Shaping a minibinder for a streptococcal transglutaminase-like protein

The target is a transglutaminase-like domain-containing protein from an unclassified Streptococcus, possibly just one domain of it: MSVHAPESLFKDKRGVCQAYAVMFRDLAVEAGLNAWYVTGSTNQSRDANHAWNIVEINGVKYYVDTTWNDVTGNYRNSYFLVGRNTLSRDHSIDQAYADLYNDIPAYDYDRR

The starting binder has 79 residues: MKKEIEELLKEFDIGHLEGFKELIIDFIEIFSKLIKYIPKELIRAIPEAIVKVLKKYGDFSDEDAERLFKKLYNFFKKR

Modelled complex:
């Protein structure tokens, strides 16, 4: 299985979040993790097709948003293995993914 | 960590595409934080995939690709 890194990531910024989410999912799956590509909206775009990930760690699903982790300021690392309470403050996941997100815990993964 | 990753990549010509080097560094860092959840026999898949991406856009010789793979593999194995 090969990892997809679409050329648009390097030449056209419109697909950045999709490209990050696809690449994260592909790398995580290659490394033996269960990971999914998910979509929804954010507080920065009402109708936008924003993309991020769900990943399973020790049997528990968490969110990762690699695009928002790569922004300046207080978003760095704040979207890595986060739970429902953290993500829902500024993201709304599409209901089509309900079977995936219903098990996501309220609290972030404890990384201490 | 980013400084360590940048030093590892310094001897390879990967910076000619805008944003490409930063993407690769970000993903090396992300997966180094996940390493303890990845089965030991599958850790090599991460540097393999990264080298494949770099070969596609970096025009690496097979020798440079193998050398980069070994450096990345050792980096992840230490985590």

The site is a largely hydrophobic helical surface around target Tyr20, Met23, Phe24, Leu27 and Ala31, bordered by loop residues such as Leu33 and Phe80. The binder covers it with its second and third helices. All structures and binding outcomes here are computed, not measured. Mutations are always in the binder, and each variant is built on and compared with the current lead, initially the starting design.

What would you expect from L34I, I38V and L42M together? Binder Leu34, in helix 2, rests on target Phe24 and Phe80, loop residue Ile38 on Ala31 and Leu33, and Leu42, in helix 3, on Ala31. Predicted binding declines. Met42 keeps its partner, but Ile34 and Val38 only graze the target and the binder shifts. Lost packing is a likely cause, though no single mutation can be blamed.

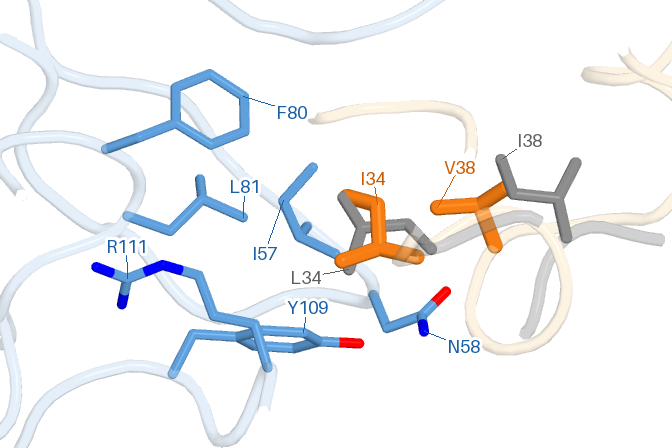
L34I and I38V near target Ile57, Phe80 and Leu81, with the old binder overlaid on the new pose, old side chains gray, new ones orange and target residues blue. These views use one predicted model apiece and draw its polar contacts as dashes; the description keeps to bonds found in a majority of the models.

Does A45L strengthen or weaken the complex? Binder Ala45, in helix 3, sits against target Glu30. The modelled complex weakens. Leu45 moves onto target Ala31, which binder Leu42 no longer reaches, suggesting little room for extra bulk.

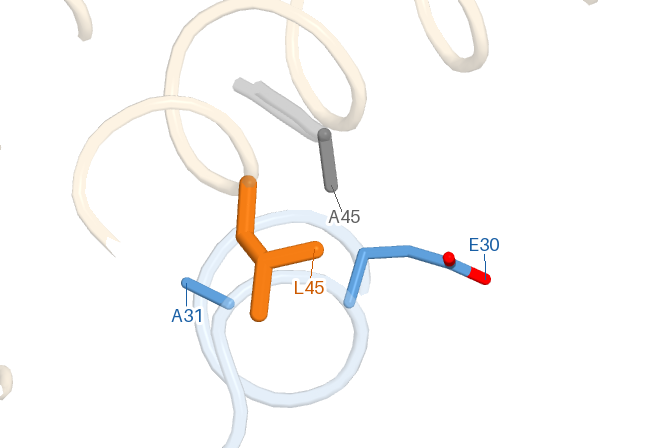
A45L beside target Glu30 and Ala31.

Does I30L lose or gain affinity? Binder Ile30, in helix 2, lies on target Phe24 and Thr66. It is predicted to lose affinity. Leu30 meets target Phe80 instead, the binder shifts, and neighboring residues lose contacts. The two side chains are the same size, so shape probably matters.

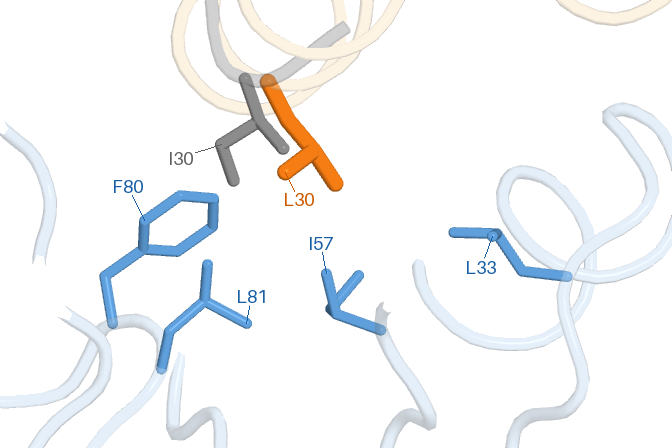
I30L near target Phe80 and Leu81, with the old binder overlaid on the new pose.

What would you anticipate from L23Y? Binder Leu23, in helix 2, nestles among target Leu9, Phe10, Tyr20 and Met23. Computed binding declines. The tyrosine keeps only target Tyr20 and the pose changes, as though a rigid ring cannot settle into this hollow.

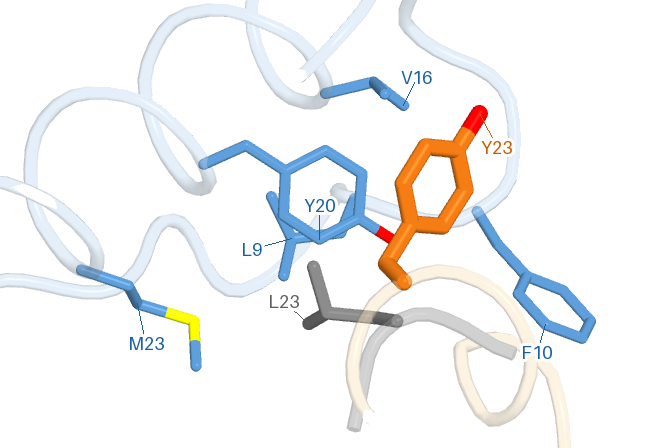
L23Y with target Leu9, Phe10, Tyr20 and Met23.

Will F27L tighten or loosen the complex? Binder Phe27, in the middle of helix 2, covers target Tyr20, Met23, Phe24 and Leu27. The predicted complex tightens, and this variant becomes the current lead. The leucine keeps all but Tyr20, which binder Asp26 picks up, while binder Leu23 reaches target Ala19. Some contacts are lost in the shift, but the smaller side chain may let the helix seat better.

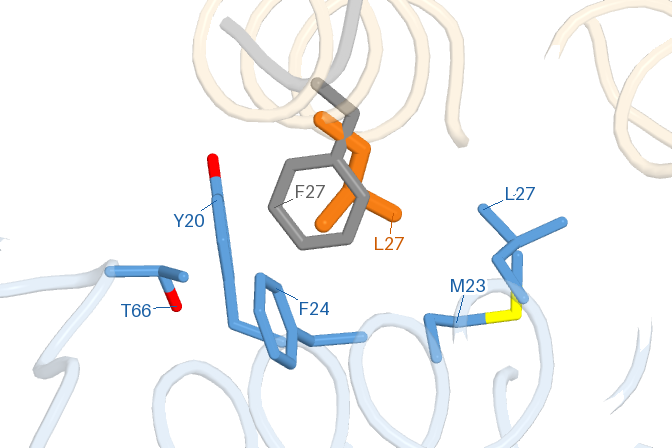
F27L with target Tyr20, Met23, Phe24 and Leu27.

Is affinity lost or gained with A45V? In the new pose, binder Ala45 touches target Ala31. Predicted affinity falls. Valine keeps that contact, but binder Leu42 leaves target Leu33. As with leucine here, anything larger than alanine seems to disturb its neighbors.

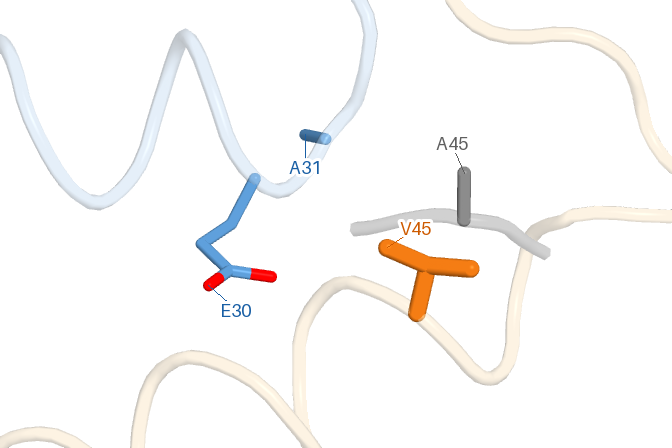
A45V beside target Glu30 and Ala31.

How should F20L, L27E and L34Y fare together? In helix 2, binder Phe20 touches target Phe10, binder Leu27 covers target Met23, Phe24 and Leu27, and Leu34 meets Phe80 and Leu81. Predicted binding declines sharply. Leu20 makes only glancing contact, Tyr34 trades Leu81 for Ser78, and the binder shifts. Glu27 hydrogen-bonds to target Thr66, but a charge on this oily surface is probably costly, although its share cannot be separated.

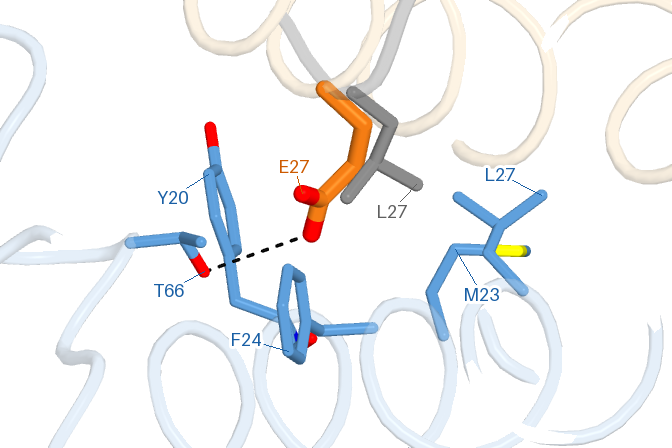
L27E with target Met23, Phe24, Leu27 and Thr66.

Do F20Y, Y37L and I38L strengthen or weaken binding? Binder Phe20 touches target Phe10, Tyr37 at the end of helix 2 spans Phe80, Leu81, Tyr109 and Arg111, and Ile38 brushes Leu33 and Ile57. The prediction is essentially unchanged, so the current lead stays. The new tyrosine keeps Phe10, Leu37 holds only Phe80 and Tyr109, and Leu38 packs more fully. Gains and losses may cancel.

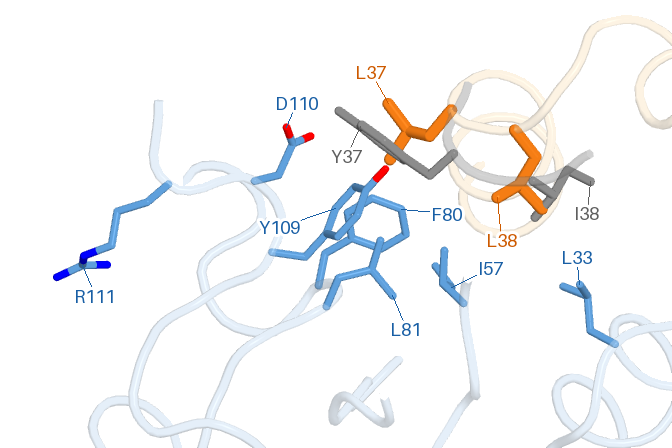
Y37L and I38L with target Leu33, Ile57, Phe80 and Tyr109.

Does P39E lose or gain affinity? Binder Pro39, in the loop between helices 2 and 3, grazes target Asn58. The model shows neither, and the mutation is not kept. Glu39 finds no steady partner, as might be expected at the rim.

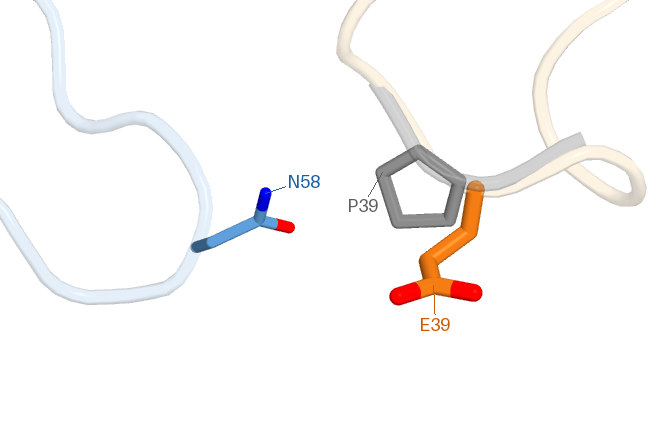
P39E near target Asn58.

What would you expect of A49S? Binder Ala49, in helix 3, lies against target Glu30 and Ala31. Computed binding is about the same, so alanine stays. Serine keeps both contacts and hydrogen-bonds to the backbone of target Leu27, perhaps just repaying the cost of taking its hydroxyl out of water.

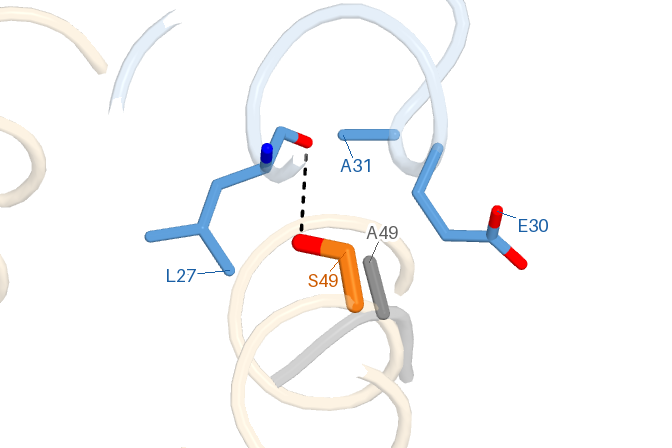
A49S with target Leu27, Glu30 and Ala31.

Does L34K strengthen or weaken the complex? Binder Leu34 packs against target Phe80 and Leu81. The predicted complex is far weaker, and the binder cannot be placed reliably. Burying a charge among these hydrophobic side chains is the likely problem.

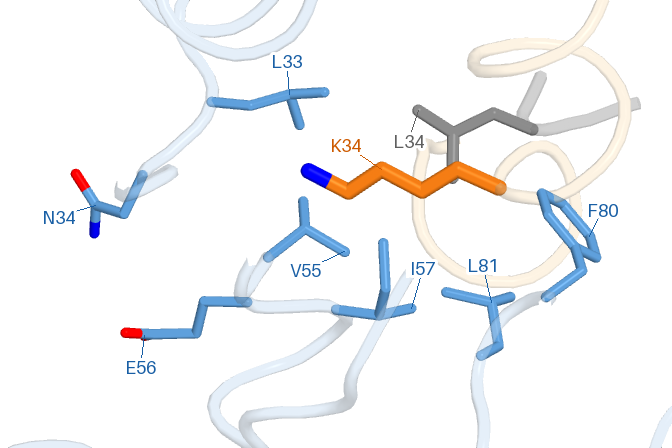
L34K, overlaid on the earlier design's pose, near target Ile57, Phe80 and Leu81.

Is affinity lost or gained with F31L, L34M and A45V? Binder Phe31, in helix 2, covers target Phe24, Leu27 and Ala28, while Leu34 meets Phe80 and Leu81, and Ala45 meets Ala31. Predicted affinity drops steeply. Leu31 retains only target Leu27, Met34 swaps Leu81 for Phe24, and Val45 stays on Ala31. A45V was already unfavorable alone, and losing the ring's broad coverage plausibly adds to that.

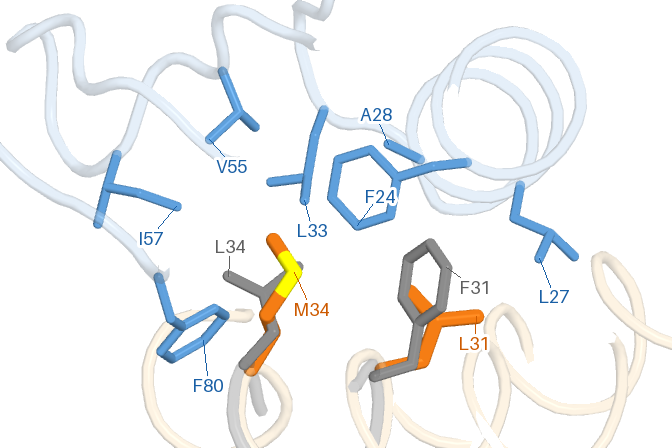
F31L and L34M with target Phe24, Leu27, Ala28 and Phe80.

What would you anticipate from L23M, E41K and L42Y? Binder Leu23 touches target Ala19, Tyr20 and Met23. In helix 3, Glu41 has no steady partner and Leu42 rests on target Leu33. Predicted binding improves, and all three pass into the current lead. The methionine adds target Phe10, Tyr42 adds Gly32, and Lys41 remains free. A flexible chain may fill the hollow at 23 where tyrosine could not, though the credit belongs to the set.

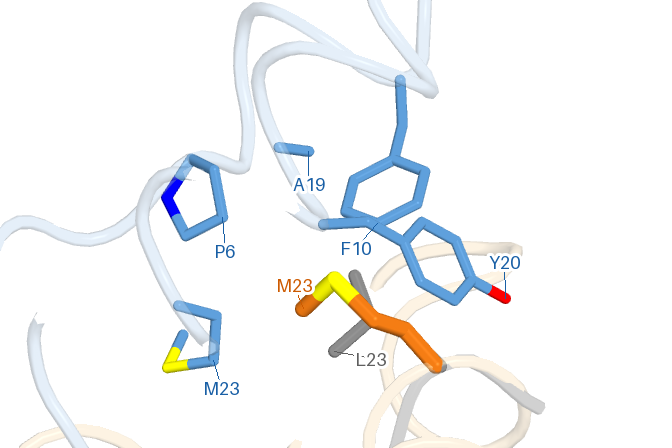
L23M with target Phe10, Ala19, Tyr20 and Met23.

Will L27F, I30Y and L34I tighten or loosen the complex? Binder Leu27 covers target Met23, Phe24 and Leu27, Ile30 touches Phe24, Thr66 and Phe80, and Leu34 meets Ile57, Phe80 and Leu81. The modelled complex is much looser. Phe27 adds target Thr66 and Tyr30 hydrogen-bonds to Asn69, but Ile34 keeps only Phe80, and binder Phe31 slips off target Leu27 and Ala28. Together, the larger rings may push the helix out of place.

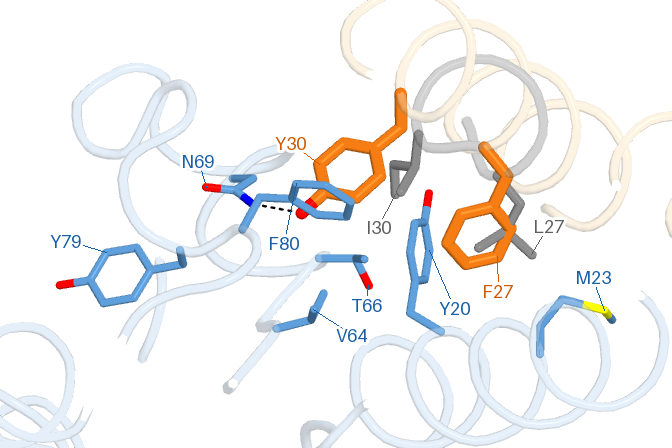
L27F and I30Y with target Met23, Thr66, Asn69 and Phe80.

Does E22K lose or gain affinity? Binder Glu22, in helix 2, only brushes target Tyr20. It is predicted to gain affinity, and becomes the current lead. Lys22 just skims target Tyr20 and Asp70, so packing does not explain the gain. Replacing a negative charge with a positive one near Asp70 might.

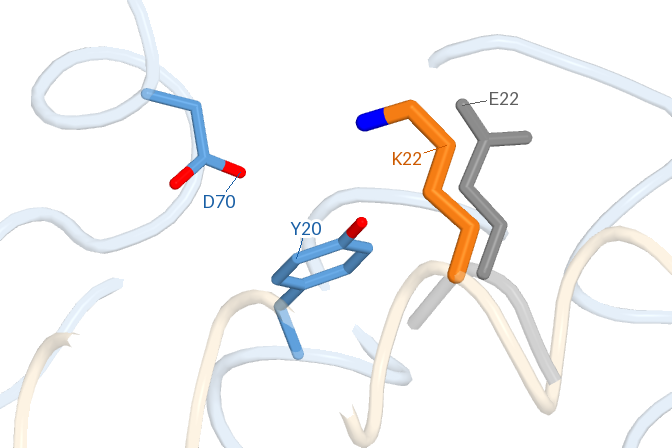
E22K near target Tyr20 and Asp70.

What would you expect from Y57R? Binder Tyr57, in helix 3, leans on target Met23. Predicted binding hardly changes, and tyrosine stays. Arg57 touches target His4 instead, apparently an even trade.

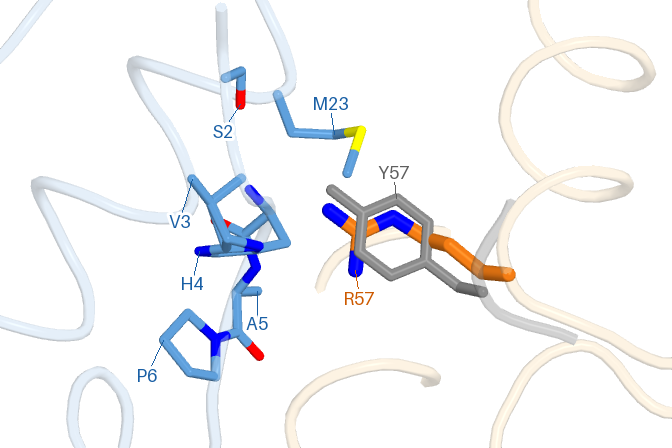
Y57R with target His4 and Met23.

Does D26W strengthen or weaken the complex? Binder Asp26, in helix 2, packs against and hydrogen-bonds to target Tyr20, close to the like-charged Asp70. The computed complex weakens greatly. Trp26 spreads over target Tyr20, Thr66, Asn69 and Val71 and hydrogen-bonds to Asp70, but the Tyr20 hydrogen bond goes and binder Leu27 loses Thr66. Those losses, or crowding, may outweigh the added surface.

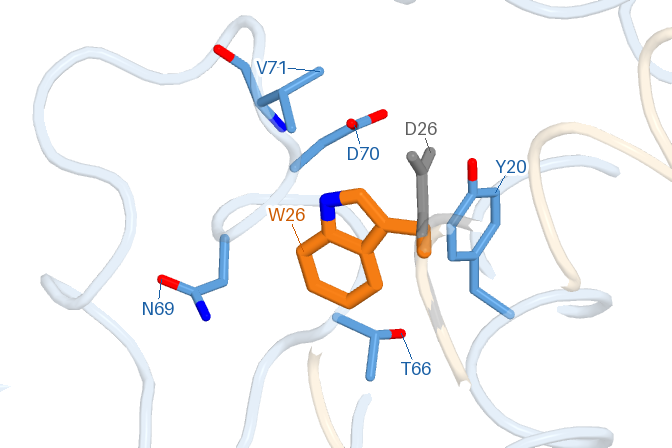
D26W with target Tyr20, Thr66, Asn69, Asp70 and Val71.

The best design carries E22K, L23M, F27L, E41K and L42Y, and is predicted to bind far better than the start, with a confidently modelled interface: MKKEIEELLKEFDIGHLEGFKKMIIDLIEIFSKLIKYIPKKYIRAIPEAIVKVLKKYGDFSDEDAERLFKKLYNFFKKR

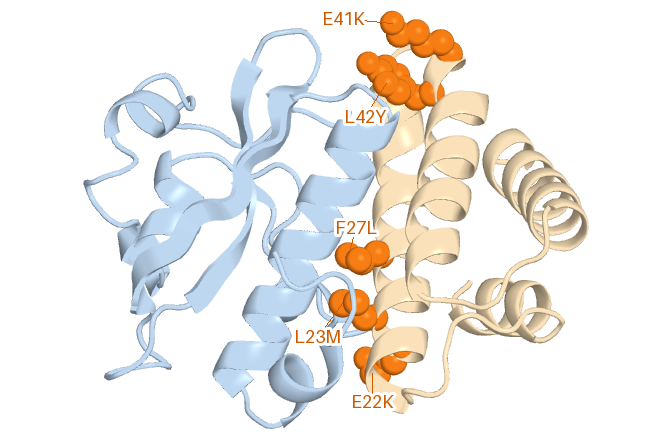
The final complex, with the target pale blue, the binder pale orange and side chains that differ from the start as orange spheres.

The predictions favor a closely fitted hydrophobic stripe along binder helix 2. Leucine suits position 27, over target Met23, Phe24 and Leu27, with isoleucine at 30, phenylalanine at 31, and leucine at 34 against target Phe80 and Leu81. Methionine at 23 and tyrosine at 42, introduced together, extend the packing toward target Phe10 and Gly32. At the polar edge, the models favor aspartate at 26 to hydrogen-bond with target Tyr20, and lysine at 22 near target Asp70. Helix 3 does best with alanine at 45, while positions 39, 49 and 57 tolerate the changes tried.

The predictions argue against charges in the hydrophobic stripe, large rings at 23, 26 and 27, and extra bulk at 45. On this target, a new contact seems to help only when the rest of the binder stays well seated.